The starting design is an antibody Fv modelled against a head-tail adaptor protein from Sphingomonas, or possibly one domain of it. All structures and binding effects described here are computed, and none has been measured.

Target: MSEFAGSLTQRIELWERSQDRLATGASSETLSMVLSCLAAIVAEGAGAANEAMSVSAMPRFKVTVRRQSEFAIDQQVRWRGRRLVVRQIVDDPMLPDRLVLRCEEQR

Starting design: VH: EVQLVESGGGLVQPGGSLRLSCAASEFIYRFSWMSWVRQAPGKGLEWVSVIDFLGNTVYADSVKGRFTISRDSSKNTLYLQMNSLRAEDTAVYYCARTDFVDDRTYWGQGTLVTVSS VL: DIQMTQPPSPLFASVGDRVTITCRASQSIYSYLAWYQQKPGKAPKLLIYKATSLQSGVPSRFSGSGSETEFTLTISSLQPDDFATYYCQQDLSYPYTFGQGTKVEIK

Backbone model:
Amino acid sequence: MSEFAGSLTQRIELWERSQDRLATGASSETLSMVLSCLAAIVAEGAGAANEAMSVSAMPRFKVTVRRQSEFAIDQQVRWRGRRLVVRQIVDDPMLPDRLVLRCEEQR
Amino acid sequence: EVQLVESGGGLVQPGGSLRLSCAASEFIYRFSWMSWVRQAPGKGLEWVSVIDFLGNTVYADSVKGRFTISRDSSKNTLYLQMNSLRAEDTAVYYCARTDFVDDRTYWGQGTLVTVSS
Amino acid sequence: DIQMTQPPSPLFASVGDRVTITCRASQSIYSYLAWYQQKPGKAPKLLIYKATSLQSGVPSRFSGSGSETEFTLTISSLQPDDFATYYCQQDLSYPYTFGQGTKVEIK
Repeated sequence: MSEFAGSLTQRIELWERSQDRLATGASSETLSMVLSCLAAIVAEGAGAANEAMSVSAMPRFKVTVRRQSEFAIDQQVRWRGRRLVVRQIVDDPMLPDRLVLRCEEQR
Repeated sequence: EVQLVESGGGLVQPGGSLRLSCAASEFIYRFSWMSWVRQAPGKGLEWVSVIDFLGNTVYADSVKGRFTISRDSSKNTLYLQMNSLRAEDTAVYYCARTDFVDDRTYWGQGTLVTVSS
Repeated sequence: DIQMTQPPSPLFASVGDRVTITCRASQSIYSYLAWYQQKPGKAPKLLIYKATSLQSGVPSRFSGSGSETEFTLTISSLQPDDFATYYCQQDLSYPYTFGQGTKVEIK
């Protein structure tokens, strides 16, 4: 049993956004669930990142998941009632069984 | 409506093996996870294992290395392979399905496993 | 692992009583708590999820409250059908864990 498989203990939901144009011409955002899966979640950044939670910066998280084609930038990861936006997907060819989603919490 | 039916329970000697099955009446969706929960006679509920849509699994410490959860999506069936059984594994084993879209949980009726000499 | 503690069984009550069952978590689980009812020979039945949300089809005499580490299930007016064992369960992170159960018996 690999250490990667044993590290996936957190439940997440993956949600995607779409924008609809209302009859008034205004935009509206619709979210729908894509899947739910286990993940490993680690807060990103050293203690300095925690101390530097400025007005313009939100907490960041490294979310490691089993490889799936449905993961994409700008999707929303929901975890423990928190909403995380996927800002980067790290696809390491030396680790083909997983993807790392670098996420920023949405206020 | 989702219906879950467990089978495969019975009497087995310590150190033996047994495989439980859980047949689901409806197709397993991307938003649904399957679990095993057990209850020893006269005791409380104990979560045993879960498998997510992607096939990732988590086990209770008491069964790690001895039990394996799996599924066959083509048959809408969940399995629990139980090896190296001990008297403390004696319990009713429930299959459960959680649909995260609406937070509904469905339970089977349970199947009894007795581990005794 | 997060341990869940419930008061000792049994809890004796009469039809019409207001019944309160408590549950304590060994660490904060925010509001990730479910309440289950179980009758002899039957599978558990979900009553409350996310600490306070009533599951569809569950009578309104059941309610949940609390957050963090202290949670309460309340039955406002006990009915004959409510004599059963009640379990709390944390669903913040795996492994999920249950309290030992509180059996409500006729006084």

Residues are numbered sequentially along each chain. Those marked HC (heavy chain) or LC (light chain) are the antibody's, and unmarked ones are the target's.

The heavy chain lies along the target strand from Met33 to Leu38. HC Arg30, HC Trp33 and HC Asp52 hydrogen-bond to its backbone, while HC Phe31 covers Met33. HC Leu54 and HC Asn56 reach Arg66, and HC Phe100 rests against Arg11. The light chain meets Arg80 through LC Tyr32 and LC Leu92, and Leu38 through LC Tyr94. Each trial mutates the parent, meaning the best design so far.

The first trial changes HC Leu54 to Arg and HC Phe100 to Val, and predicted binding is reduced. In the parent, the leucine packs against Cys37, Arg66 and Gln68, and the phenylalanine against Arg11. The variant cannot be placed reliably, though a new positive charge beside Arg66 is a plausible liability.

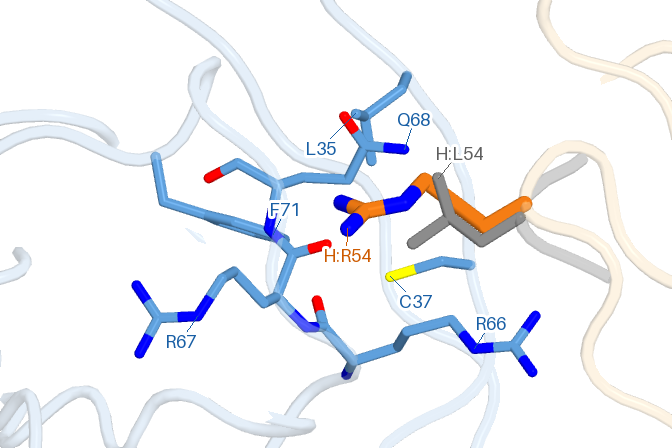
HC Leu54 to Arg, overlaid on the parent's pose near Cys37, Arg66 and Gln68, with the old side chain gray, the new one orange and target residues blue. The close-ups each come from a single predicted structure, whose polar contacts are dashed; the text follows the consensus of the predictions, so the two can differ.

Changing HC Thr57 to Val and HC Val58 to Tyr reduces predicted binding. The threonine only grazes Ala5 and Leu38, while the original valine sits against Leu38. Tyrosine may be too bulky there, but the variant's pose is too uncertain to tell.

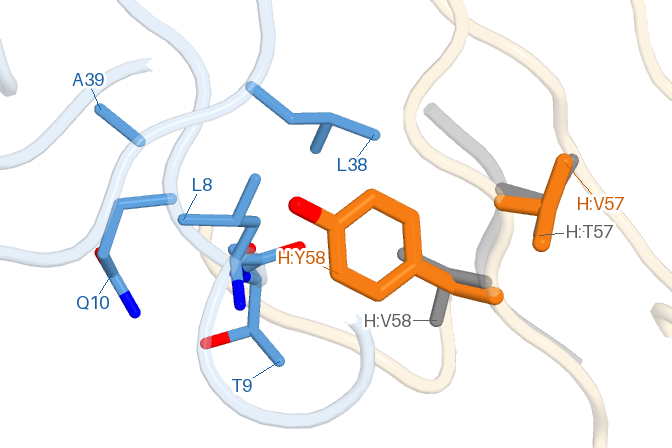
HC Thr57 to Val and HC Val58 to Tyr, overlaid on the parent's pose near Leu8 and Leu38.

With HC Phe53 to Trp and HC Asn56 to Ser, predicted binding falls. The phenylalanine hardly reaches Ser36, whereas the asparagine fits among Leu8, Leu38 and Arg66. A shorter serine might leave a gap, although no dependable pose emerges to show it.

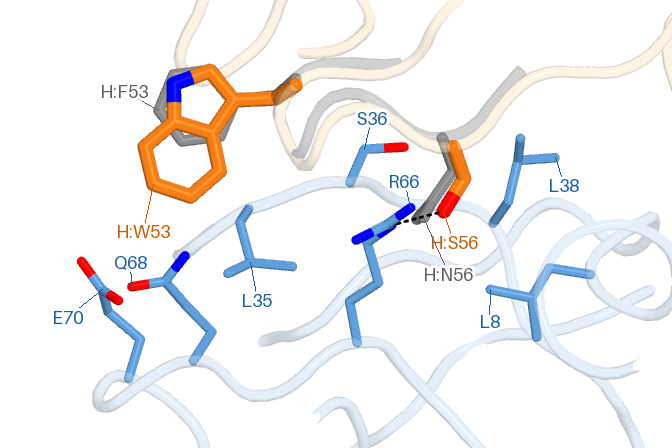
HC Phe53 to Trp and HC Asn56 to Ser, with Leu8, Ser36, Leu38 and Arg66.

HC Arg30 to Trp, made alone, lowers predicted binding. The arginine hydrogen-bonds to the Val34 backbone and forms a salt bridge with Glu70. The variant's placement is uncertain, but a neutral tryptophan cannot supply that charge pairing, which may account for the loss.

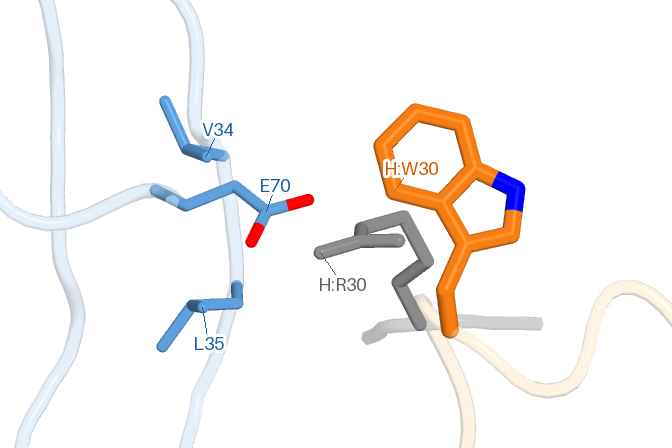
HC Arg30 to Trp, with Val34, Leu35 and Glu70.

The next trial takes LC Tyr32 to Phe and LC Tyr96 to Asn, leaving predicted binding essentially unchanged. Phenylalanine gives up the hydrogen bond to the Gly81 backbone, but stays against Arg80 and also meets Arg11. LC position 96 goes from brushing Arg11 to having no lasting contact. Neither hydroxyl appears essential, and the parent is kept.

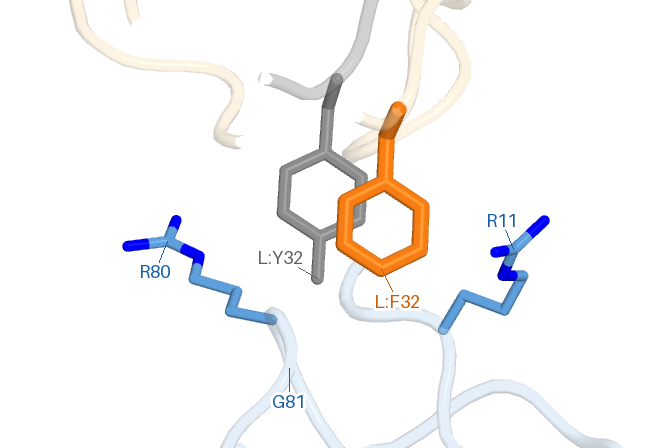
LC Tyr32 to Phe, with Arg11, Arg80 and Gly81.

Predicted binding is reduced by LC Asp91 to Ser with LC Leu92 to Phe. The aspartate lies at the fringe of Arg11, and the leucine rests on Arg80. Removing a negative charge near arginine or adding a bulky ring could each hurt, and the unresolved pose leaves both possibilities open.

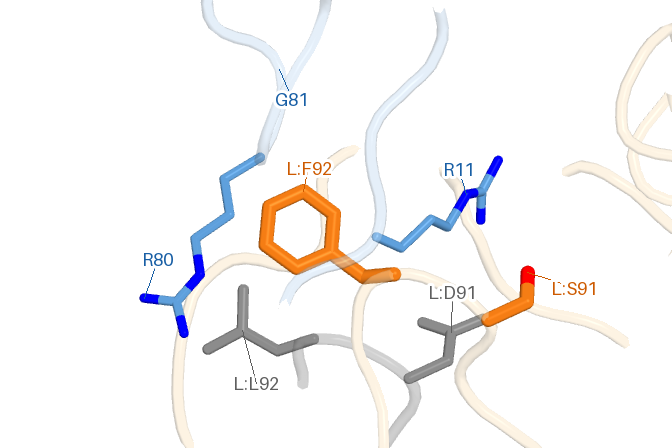
LC Asp91 to Ser and LC Leu92 to Phe, with Arg11 and Arg80.

Combining HC Arg30 to Ser with LC Ser93 to Asp weakens predicted binding and yields no trustworthy pose. Serine cannot replace the salt bridge to Glu70. LC Ser93 only skims Thr9, Gln10 and Arg80, so the parent's contacts say little about the aspartate's effect.

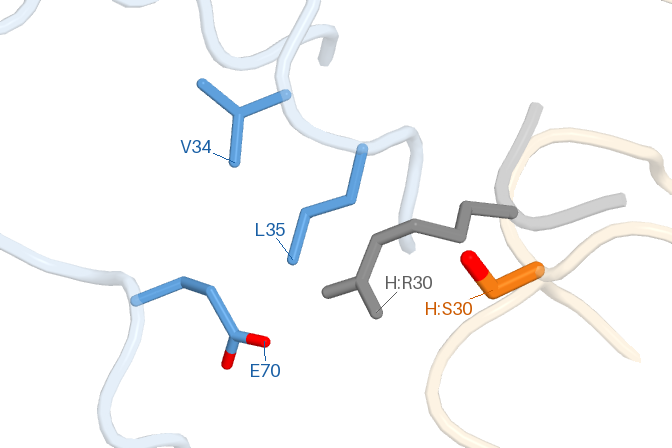
HC Arg30 to Ser, overlaid on the parent's pose near Val34 and Glu70.

HC Arg30 to Tyr together with HC Leu54 to Ile reduces predicted binding. Tyrosine lacks the charge that pairs with Glu70, and isoleucine branches closer to the backbone, which could alter the fit against Cys37, Arg66 and Gln68. Both explanations are tentative, since the variant has no well-defined placement.

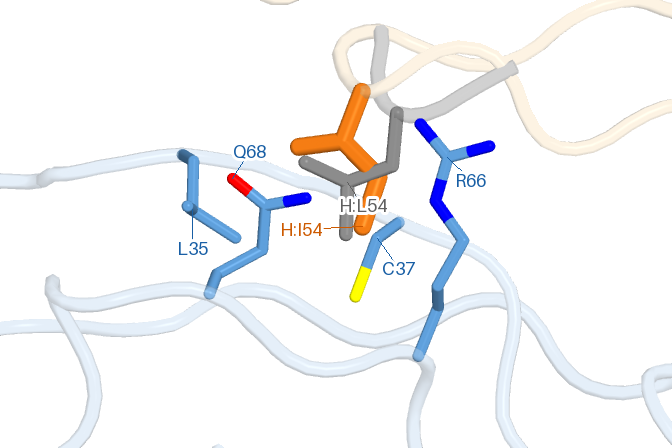
HC Leu54 to Ile, with Cys37, Arg66 and Gln68.

With HC Trp33 to Phe, predicted binding is greatly improved. The smaller ring still packs against Arg11, Ser36, Cys37 and Leu38, but loses tryptophan's hydrogen bond to the Ser36 backbone. HC Arg30 now bonds to Ser36, backbone to backbone, and HC Val58 leaves Leu38. A compact ring may let the loop settle better along the strand. This variant becomes the parent.

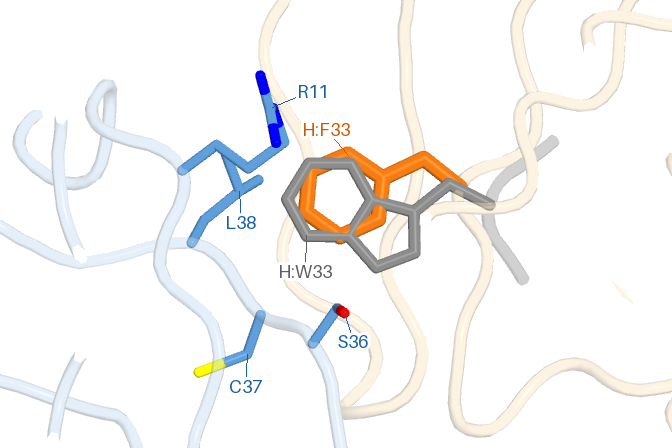
HC Trp33 to Phe, with Arg11, Ser36, Cys37 and Leu38.

Changing LC Tyr32 to Leu and LC Leu92 to Ile improves predicted binding. Both positions pack against Arg80 before and after, and the tyrosine's hydrogen bonds to the backbone of Arg80 and Gly81 disappear. The new pair may suit the hydrocarbon part of the arginine better, though the contacts do not explain the gain. Both mutations are carried forward.

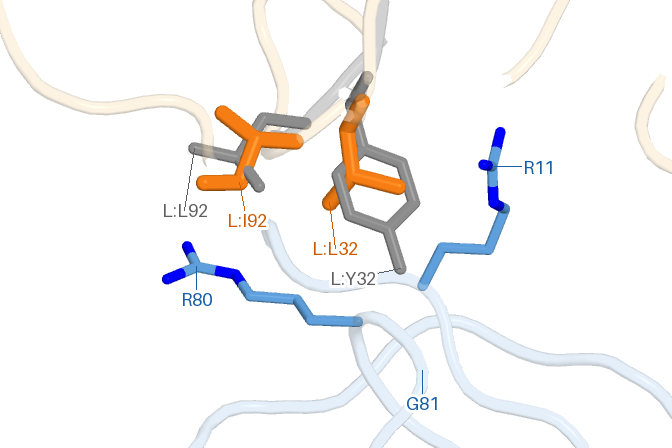
LC Tyr32 to Leu and LC Leu92 to Ile, with Arg80 and Gly81.

HC Phe33 to Leu with HC Asn56 to Met sharply reduces predicted binding. Leucine keeps Arg11 and Cys37 but no longer reaches Ser36 or Leu38. Methionine also loses Leu38, while extending to Phe4 and Ala5. Elsewhere, HC Phe100 leaves Ser36 and HC Val101 leaves Met33, as HC Thr98 meets Arg11 and LC Ser93 meets Thr9. The added contacts apparently cannot make up for poorer coverage of the central strand.

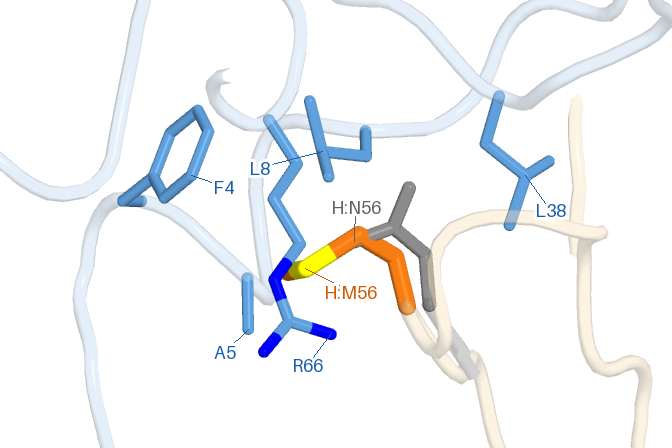
HC Asn56 to Met, with Phe4, Ala5, Leu8, Leu38 and Arg66.

When HC Phe33 to Tyr is paired with LC Leu32 to Gly, predicted binding drops steeply. Tyrosine retains the ring's packing and adds hydrogen bonds to the backbone of Ile12 and Cys37, while glycine gives up Arg80. The pose shifts, separating HC Phe31 from Val34 and HC Phe100 from Ser36. Either mutation could be responsible.

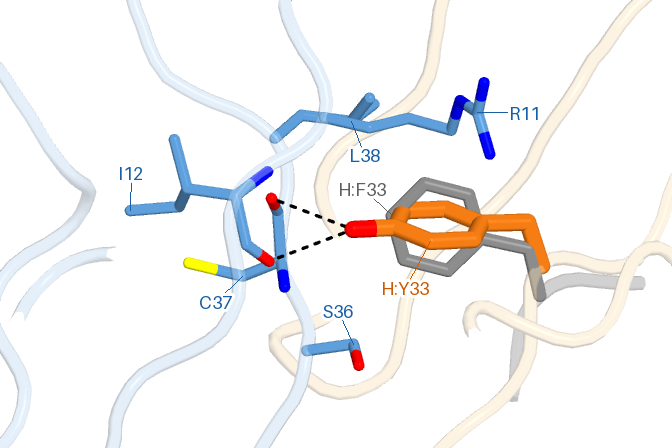
HC Phe33 to Tyr, with Arg11, Ile12, Ser36, Cys37 and Leu38.

The trial of HC Phe31 to Leu with HC Phe33 to Tyr gives a large reduction in predicted binding. Leucine holds Met33 and Leu35 but loses Val34. Tyrosine makes the same backbone bonds as before, and LC Tyr96 gains contact with Arg11. Two losses with this tyrosine suggest that its hydroxyl is costly to bury despite those bonds, although it is never tested alone.

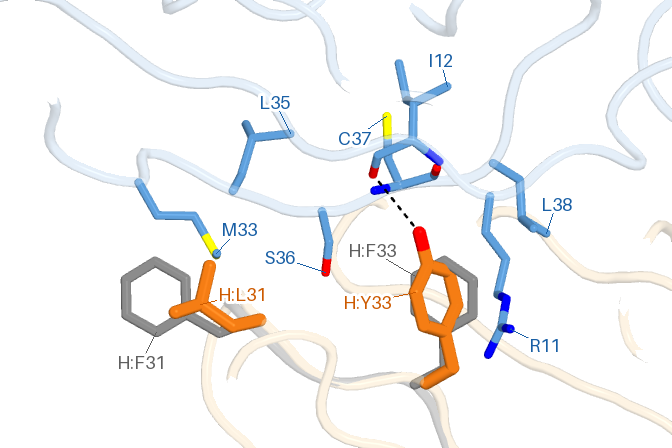
HC Phe31 to Leu and HC Phe33 to Tyr, with Ile12, Met33, Leu35 and Cys37.

Predicted binding is about the same after HC Gly55 to Asn and HC Phe100 to Leu. The glycine's backbone hydrogen bond to Arg66 gives way to a glancing contact. Leucine stays on Arg11 and trades Ser36 for Glu13, while LC Tyr94 and LC Tyr96 move against Arg11. Gains and losses may cancel, and the parent stays.

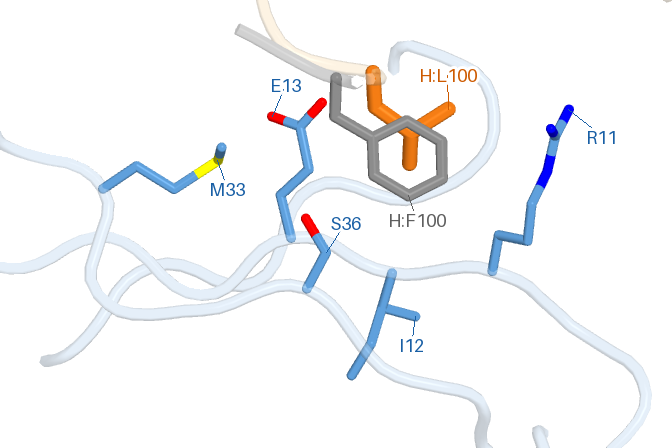
HC Phe100 to Leu, with Arg11, Glu13 and Ser36.

On its own, HC Arg30 to Asn reduces predicted binding. Asparagine keeps the hydrogen bonds to Val34 and Ser36 and the contact with Leu35, but loses the Glu70 salt bridge and the packing on Val34. HC Phe31 also slips off Val34 and Leu35, HC Leu54 leaves Phe71, and HC Asp103 comes near the like-charged Glu13. Arginine's reach and charge seem to steady this edge, consistent with its other replacements.

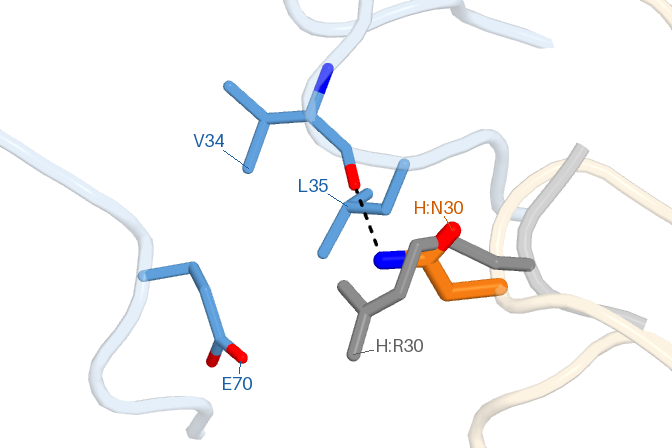
HC Arg30 to Asn, with Val34, Leu35 and Glu70.

LC Tyr94 to Lys leaves predicted binding much reduced. Tyrosine packs against Thr9 and Leu38 and pairs its backbone with that of Thr9, whereas lysine keeps only the Thr9 packing. A flexible, charged chain is probably a poor cover for hydrophobic Leu38. New contacts from LC Tyr30 to Arg80 and LC Tyr96 to Arg11 do not compensate.

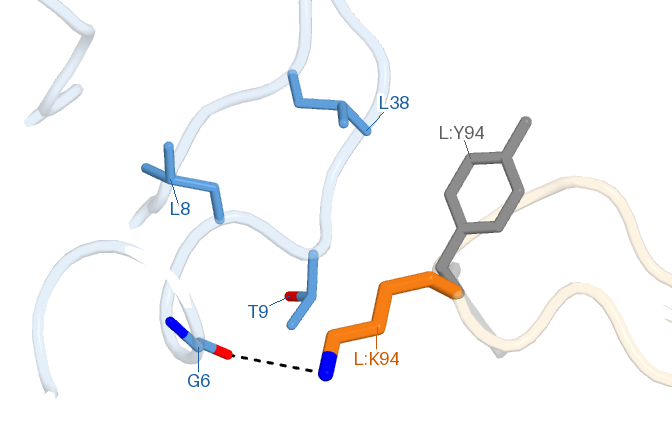
LC Tyr94 to Lys, with Thr9 and Leu38.

With LC Tyr30 to Glu and LC Ser93 to Thr, predicted binding improves. Glutamate replaces the ring's packing on Arg80 with a salt bridge, and threonine hydrogen-bonds to Gln10, which serine only brushed. Both are plausible contributors, but their shares cannot be separated. The pair joins the parent.

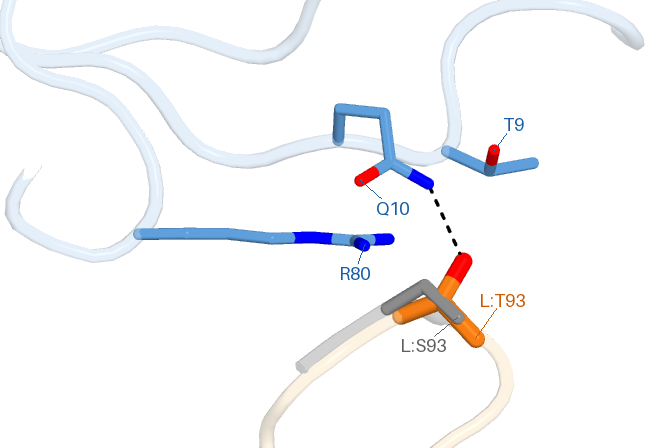
LC Ser93 to Thr, with Thr9, Gln10 and Arg80.

Changing HC Leu54 to Phe and HC Phe100 to Asp makes little difference to predicted binding. The new ring keeps Cys37 and Gln68 and gains Leu35, but loses Arg66 and Phe71. Aspartate forms a salt bridge with Arg11, hydrogen-bonds to Ser36 and touches Met33, yet sits close to negative Glu13. HC Arg30 also loses its bond to Val34. These effects may offset one another, and the parent is retained.

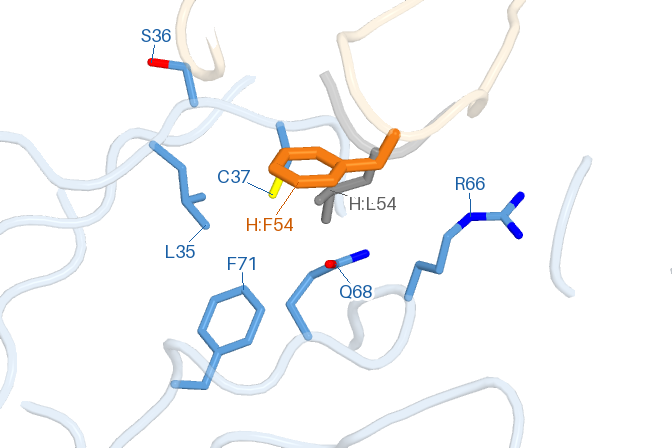
HC Leu54 to Phe, with Leu35, Cys37, Arg66, Gln68 and Phe71.

The best design overall carries HC Phe33 with LC Glu30, LC Leu32, LC Ile92 and LC Thr93. Its predicted binding is greatly improved over the start, and its interface is modelled with confidence.

Final design: VH: EVQLVESGGGLVQPGGSLRLSCAASEFIYRFSFMSWVRQAPGKGLEWVSVIDFLGNTVYADSVKGRFTISRDSSKNTLYLQMNSLRAEDTAVYYCARTDFVDDRTYWGQGTLVTVSS VL: DIQMTQPPSPLFASVGDRVTITCRASQSIESLLAWYQQKPGKAPKLLIYKATSLQSGVPSRFSGSGSETEFTLTISSLQPDDFATYYCQQDITYPYTFGQGTKVEIK

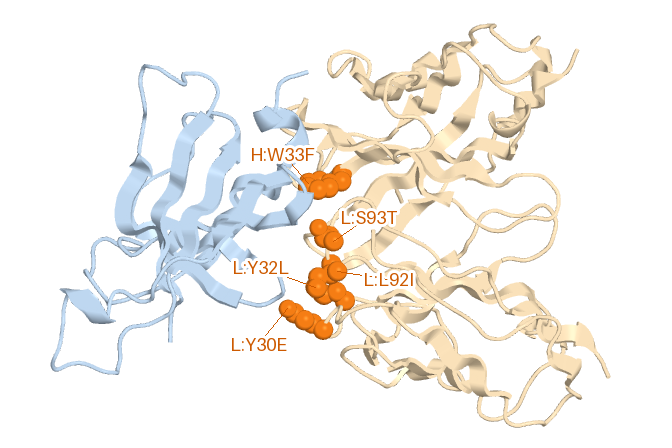
The final complex, with the target pale blue, the antibody pale orange and side chains that differ from the start as orange spheres.

The predictions favor a binder that follows the Met33 to Leu38 strand closely. They point to a compact, nonpolar aromatic ring at HC position 33 and a long, positive arginine at HC position 30 to reach Glu70. Around these, the best design keeps HC Phe31 over Met33 to Leu35, HC Asp52 on the Leu38 backbone, and HC Leu54 and HC Asn56 against Arg66. HC position 100 appears more tolerant, though it was only changed in pairs.

On the light chain, the predictions favor tyrosine at position 94, spanning Thr9 and Leu38. They also favor branched aliphatic residues at LC positions 32 and 92 against Arg80, and an acid at LC position 30 for that arginine's charge together with threonine at LC position 93 for Gln10.

They disfavor replacing HC Arg30 or putting lysine at LC position 94 and, less certainly, tyrosine or leucine at HC position 33. Extra hydrogen bonds do not reliably improve predicted binding here, especially when packing along the central strand is lost.